Student: The target is the Leptospira medium/long-chain acyl-CoA thioesterase YigI, and a helical tryptophan stands out in its site.

Target: MSVSESVTQAWSDMNKMADKMFKEYGLSLELPPKSFQEMKAEFVEFEPPKRLVVRIPYDSRFTNPVGIFQGGMLCTALDNTFGPLSYLAAKRPCVTTDLSTQFFRTFSPKDEYVLIEAKVVSKSPAMMTMQAEVKNPKNKLVAISTTSVLILQESMLKRMTSKQEQED

Starting minibinder, 84 residues: GKEVTLSDLEDFAKKIMKIAKEKEKEAKKKGDKKKARKLRTLQKAADWLIDMIKEFKKAGFDTLAAKTVVIIFLWIILSLLQKV

Predicted complex (target, then binder):
Amino acid sequence: MSVSESVTQAWSDMNKMADKMFKEYGLSLELPPKSFQEMKAEFVEFEPPKRLVVRIPYDSRFTNPVGIFQGGMLCTALDNTFGPLSYLAAKRPCVTTDLSTQFFRTFSPKDEYVLIEAKVVSKSPAMMTMQAEVKNPKNKLVAISTTSVLILQESMLKRMTSKQEQED
Amino acid sequence: GKEVTLSDLEDFAKKIMKIAKEKEKEAKKKGDKKKARKLRTLQKAADWLIDMIKEFKKAGFDTLAAKTVVIIFLWIILSLLQKV
């Protein structure tokens, strides 16, 4: 089996394991998430457990009426970056409690893409704060974002999974 | 039919590391130092994941929550491996 075929088989195997794990609880897990797929997001760099970089291409489907990539869609891309990073840094599922983004430059067709660089800033047993910078290919700042997440405690996780198990 | 265990996920992470090592060997053979360096970094990330799974096993955290964290980690690593 070639290295390329090994990677393809690994994707298939991972998806089968994930499906099997979640189906027992009446849940489904789609990776990548649909919004991540739709935006054609790509992981670029990963420095576990505290840094993650994602690329978001320009896409005219997600623009305001004058062709500028909509700020709210960038917020979705930011959340899709912060989410995975939070799970890895906390080693537990997390729930977003706030997302605050400030925009400095437009994301226009000429930029072709932006890079979201997300980093863990502070972590306690119960919560974590992360920050991200969004930059265009010329390394100019498009946006900054800050998010906080609640790190789910074992009792919260048990209640969530016990309810799903009872309904099965 | 048996439940997916942390040991199953650990074995899978080791498989991913082996694929990254094979890709690194190919990159070195072609003289592509930049690609080889990226693949080396990816092996370090996989090693971090394997260590985390071992920590979960020692702590008795064979839960859906722990396995979800592992699957997300695998998703990121495999995505990067495919791109390189």

What meets that tryptophan?

Tutor: The target's W11 meets W75, L78 and Q82 on the binder's third helix. All structures and outcomes here are computed, not measured. Each mutant is compared with the reference, the best design so far.

Student: Does E to S at position 3 bring stronger binding?

Tutor: No, predicted binding matches the reference. This binder loop residue trades a like-charge encounter with the target's E24 for a hydrogen bond to it, apparently to little effect.

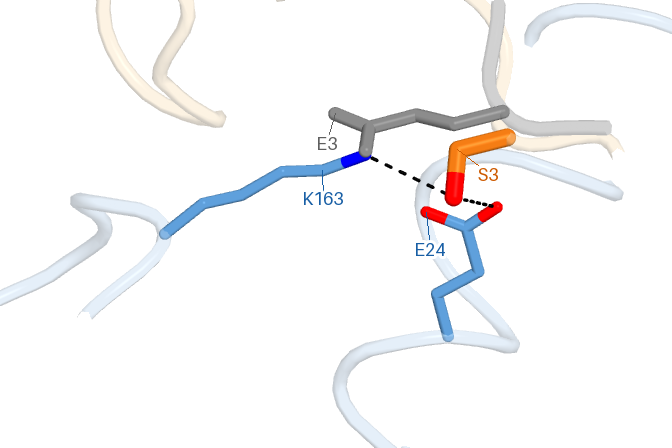
E to S at position 3 near the target's E24 and K163, with the old side chain gray, the new orange and target residues blue. In every panel, a dashed line is a polar contact in that particular model; only those that persist from model to model count as bonds in the text.

Student: Does L to P at position 81 bind more tightly or more loosely?

Tutor: Far more loosely, in the prediction. The leucine rests on the target's V7, while proline only grazes its M1. Proline probably distorts the third helix, and the binder's Q82 loses its hydrogen bond to the target's W11.

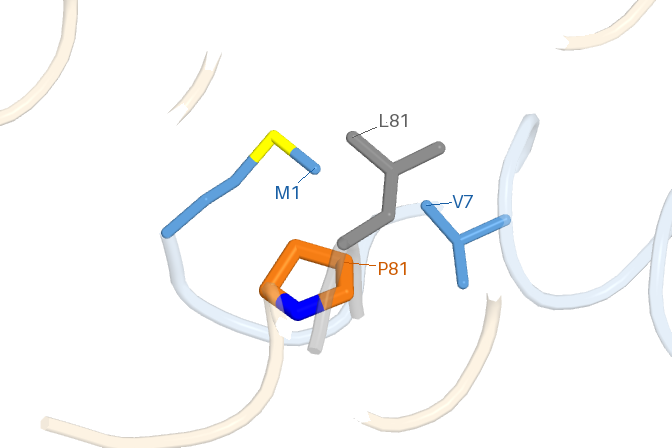
L to P at position 81, with the target's M1 and V7.

Student: Would E to K at position 3 strengthen the grip?

Tutor: No, modelled binding stays roughly where it is. Lysine lies against the target's E24, which gains a backbone hydrogen bond with the binder's V4. Charge seems unimportant here, since acidic, neutral and basic residues fare alike.

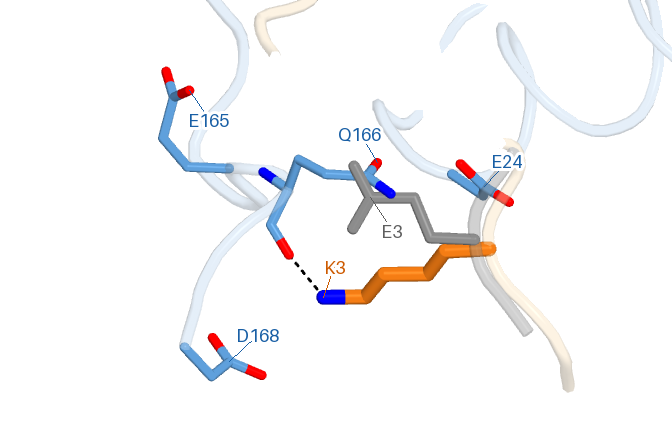
E to K at position 3, with the target's E24, E165, Q166 and D168.

Student: Is binding diminished with A to M at position 65?

Tutor: Yes, it is predicted to fall. Methionine keeps alanine's contacts with the target's P93 and L157 and adds T161. The contacts don't explain the loss, though this part of the third helix may have little spare room.

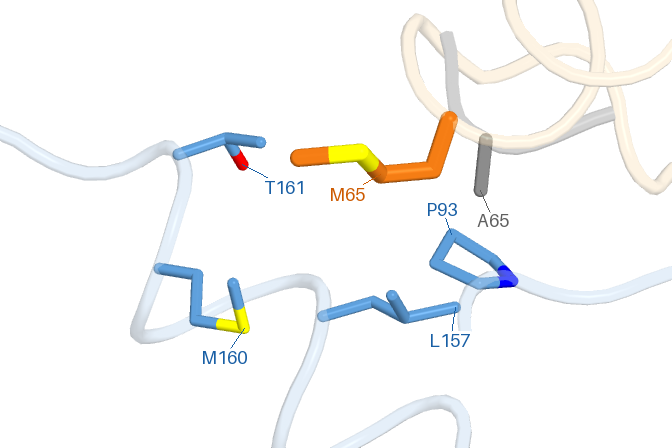
A to M at position 65, with the target's P93, L157, M160 and T161.

Student: Do F to M at position 12 and W to Y at position 48 bring stronger binding?

Tutor: No, computed binding is about equal. On the first helix, methionine keeps the target's D13 and M17 but gives up A10 and M14. On the second, tyrosine covers the target's P48 and P49 as tryptophan does. New contacts elsewhere, including with the target's F46, may compensate.

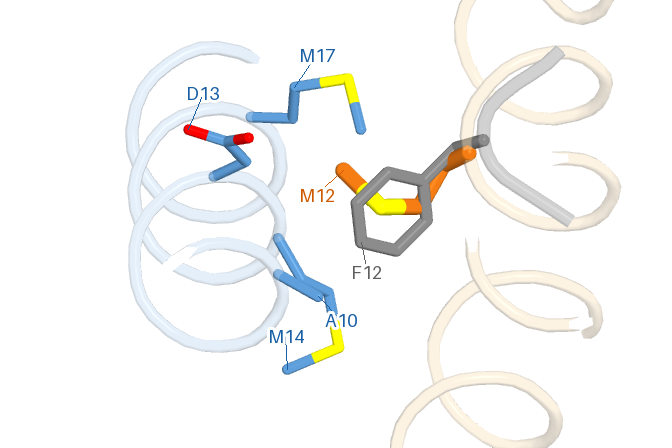
F to M at position 12, with the target's A10, D13, M14 and M17.

Student: With F to W at position 12 and I to L at position 19, is binding tighter or looser?

Tutor: Looser, by prediction. Tryptophan loses the target's M14, while leucine adds its V7 to the existing S6 contact. Methionine at 12 also loses M14 without a net penalty, so bulk is a likelier culprit, but either mutation could be responsible.

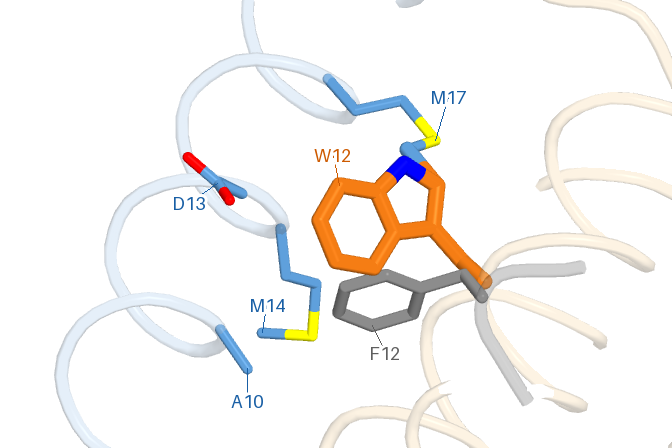
F to W at position 12, with the target's A10, D13, M14 and M17.

Student: Would E to Y at position 26 strengthen the grip?

Tutor: No, the expected grip hardly moves. Glutamate leans on the target's V3, whereas tyrosine finds no lasting partner, so this first-helix contact looks dispensable.

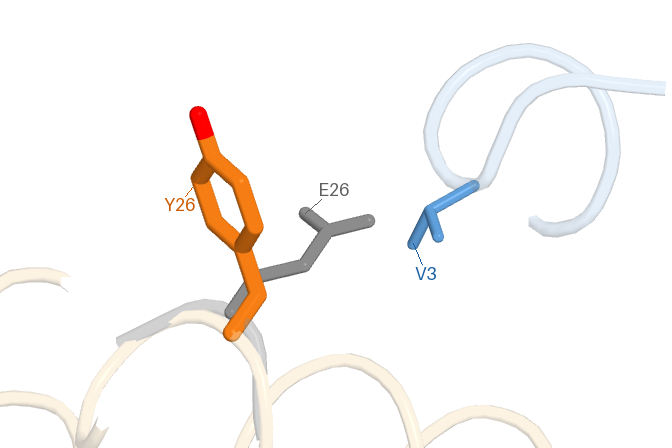
E to Y at position 26, with the target's V3.

Student: Is binding diminished with L to F at position 74?

Tutor: No, predicted binding is enhanced, and this mutant becomes the reference. Leucine scarcely reaches the target's M14 from the third helix, but phenylalanine settles against it. Aromatic rings pair well with methionine, and this one plausibly fills a gap. The binder's F61 also gains contact with the target's E154.

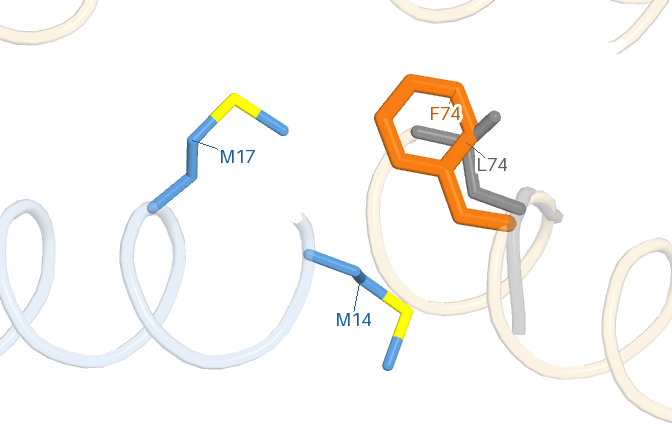
L to F at position 74, with the target's M14 and M17.

Student: Do F to V at position 74 and W to Y at position 75 bring stronger binding?

Tutor: No, modelled binding weakens. Valine still touches the target's M14. Tyrosine keeps the target's W11, L31, P32 and F43 and gains M14, but loses P33, F36 and P84. It probably underfills tryptophan's pocket, although removing the ring at 74 may cost something too.

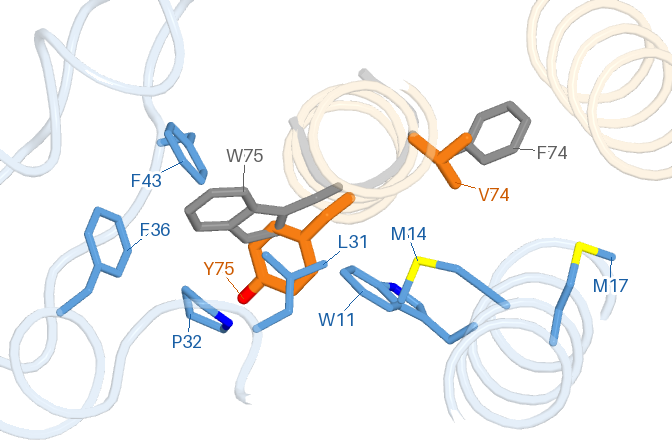
W to Y at position 75 and F to V at position 74, with the target's W11, M14, M17, L31, P32, F36 and F43.

Student: Does L to D at position 78 bind more tightly or more loosely?

Tutor: Much more loosely, as computed. Leucine nestles among the target's A10, W11 and M14, while aspartate touches V7 and W11. Burying a charge on this oily surface is likely costly, and the binder's Q82 loses its hydrogen bond to the target's W11.

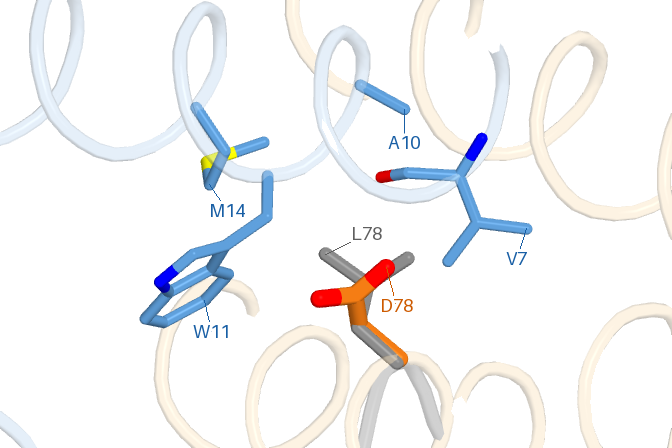
L to D at position 78, with the target's V7, A10, W11 and M14.

Student: Would I to F at position 76 with Q to W at position 82 strengthen the grip?

Tutor: No, the predicted grip weakens sharply. Phenylalanine meets the same target strand residues as isoleucine, F43, F46 and L52, and may crowd them. Tryptophan keeps the target's V7 but lacks glutamine's hydrogen bond to W11. The two effects cannot be separated.

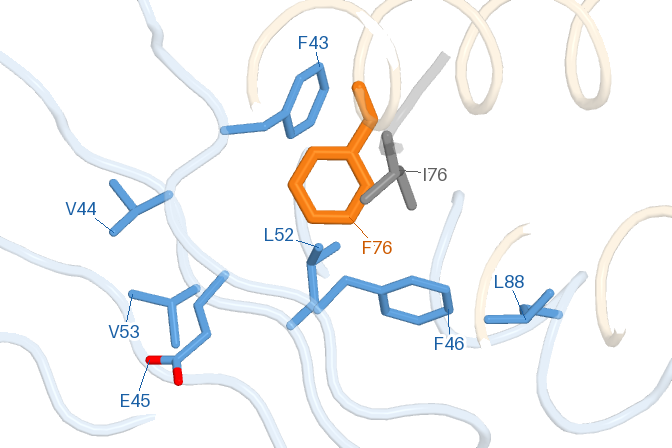
I to F at position 76, with target residues including F43, F46, L52 and L88.

Student: Is binding diminished with K to A at position 67 and F to L at position 73?

Tutor: Yes, in the model it is. Alanine touches the target's M21, as lysine does. Leucine holds the target's F46 and L88 but lets go of P48. Losing the ring may matter, though the binder's I71 also shifts from the target's M21 to F22.

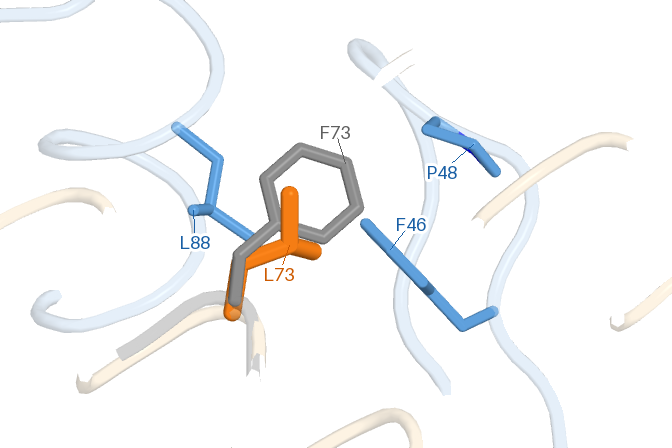
F to L at position 73, with the target's F46, P48 and L88.

Student: Do F to L at position 12 and L to I at position 81 bring stronger binding?

Tutor: Yes, stronger binding is predicted, and both join F74 in the new reference. L12 keeps phenylalanine's contacts with the target's A10, D13, M14 and M17, while I81 only brushes its V7. The binder's I19 gains the target's V7, and M14 gains the binder's I71 but loses L78. The helices may be settling into a better fit, but neither mutation can take sole credit.

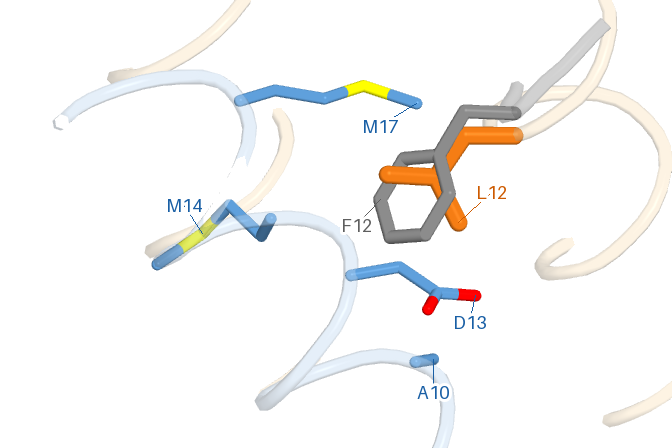
F to L at position 12, with the target's A10, D13, M14 and M17.

Student: Does K to E at position 83 bind more tightly or more loosely?

Tutor: Neither; it is expected to bind about as well. A salt bridge with the target's E42 becomes a like-charge pairing. Near the binder's end, water probably screens these charges.

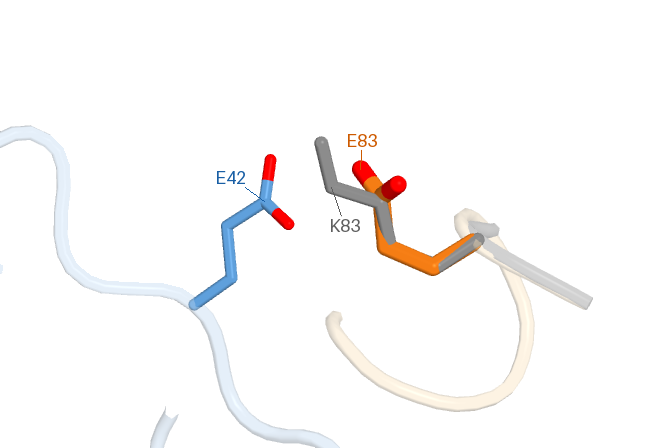
K to E at position 83, with the target's E42.

Student: Would D to M at position 8 with L to I at position 80 strengthen the grip?

Tutor: No, computed binding stays about level. Either residue at 8, on the first helix, only skims the target's M17. Isoleucine at 80 loses the target's F46 but still covers F43, V44 and E45, which seems sufficient.

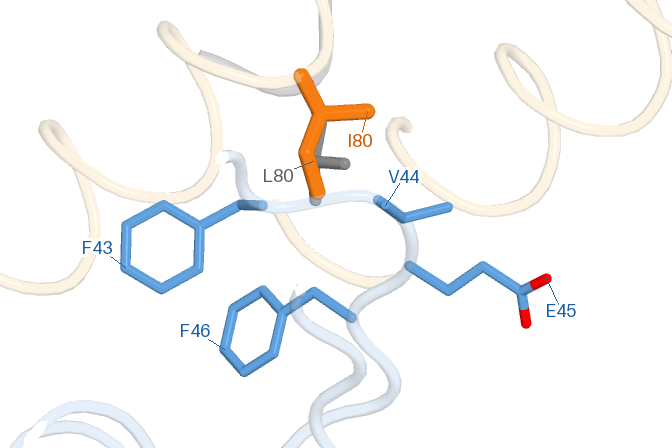
L to I at position 80, with the target's F43, V44, E45 and F46.

Student: Is binding diminished with L to R at position 80?

Tutor: Yes, predicted binding drops steeply. Arginine keeps the target's F43 and V44 and hydrogen bonds to the V44 backbone, but loses E45 and F46. Since isoleucine manages without F46, the likelier problem is a long, charged side chain where a compact hydrophobic one fits.

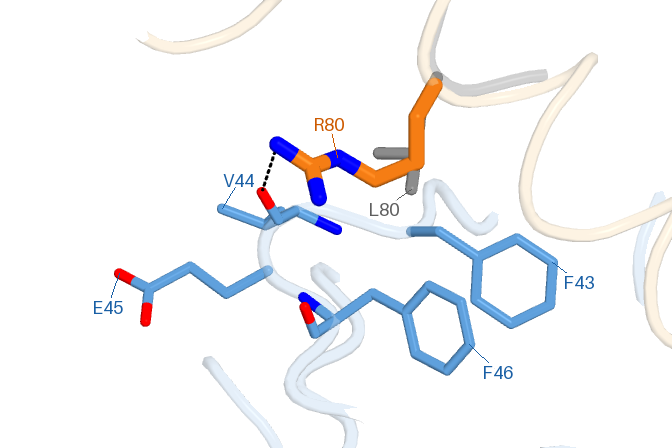
L to R at position 80, with the target's F43, V44, E45 and F46.

Student: Do E to L at position 55 and F to W at position 73 bring stronger binding?

Tutor: No, modelled binding is far weaker. Leucine forfeits the second helix's salt bridge to the target's K91. Tryptophan keeps the target's F46, P48 and L88, but the binder's I76 and I77 lose the target's L52 and F46 respectively, suggesting crowding. Either mutation could drive the loss.

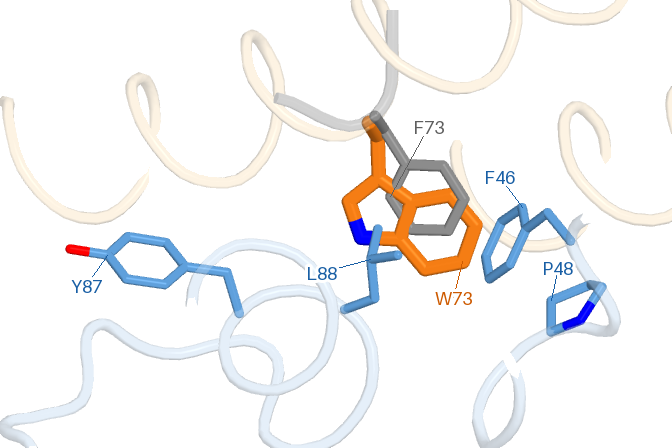
F to W at position 73, with the target's F46, P48, Y87 and L88.

Student: Which design is best overall?

Tutor: The one combining L to F at position 74, F to L at position 12 and L to I at position 81. It is predicted to bind better than the start, with a confidently modelled interface.

Its sequence: GKEVTLSDLEDLAKKIMKIAKEKEKEAKKKGDKKKARKLRTLQKAADWLIDMIKEFKKAGFDTLAAKTVVIIFFWIILSLIQKV

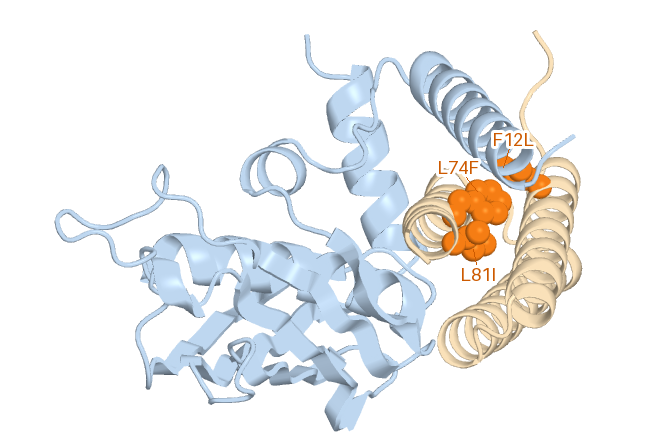
The final complex, with the target pale blue, the binder pale orange and side chains that differ from the start as orange spheres.

Student: What does this target want from a binder?

Tutor: The predictions favor an unbroken, largely hydrophobic third helix. On the binder, that means phenylalanine at 74 against the target's M14, leucine at 78 beside its W11, leucine or isoleucine at 80 along its strand, and a small residue at 65.

With less certainty, because the evidence comes from paired mutations, they favor the binder's W75 in its aromatic, proline-lined pocket, F73 and I76 against the target's F46, and L12 together with I81. The same caution applies to keeping the binder's Q82 bonded to the target's W11, and its E55 paired with the target's K91.

They argue against proline at 81, aspartate at 78, arginine at 80 and probably extra bulk at 12, 73 or 76. Binder positions 3, 26 and 83 appear tolerant, so close hydrophobic fit seems to matter more than charges at the rim.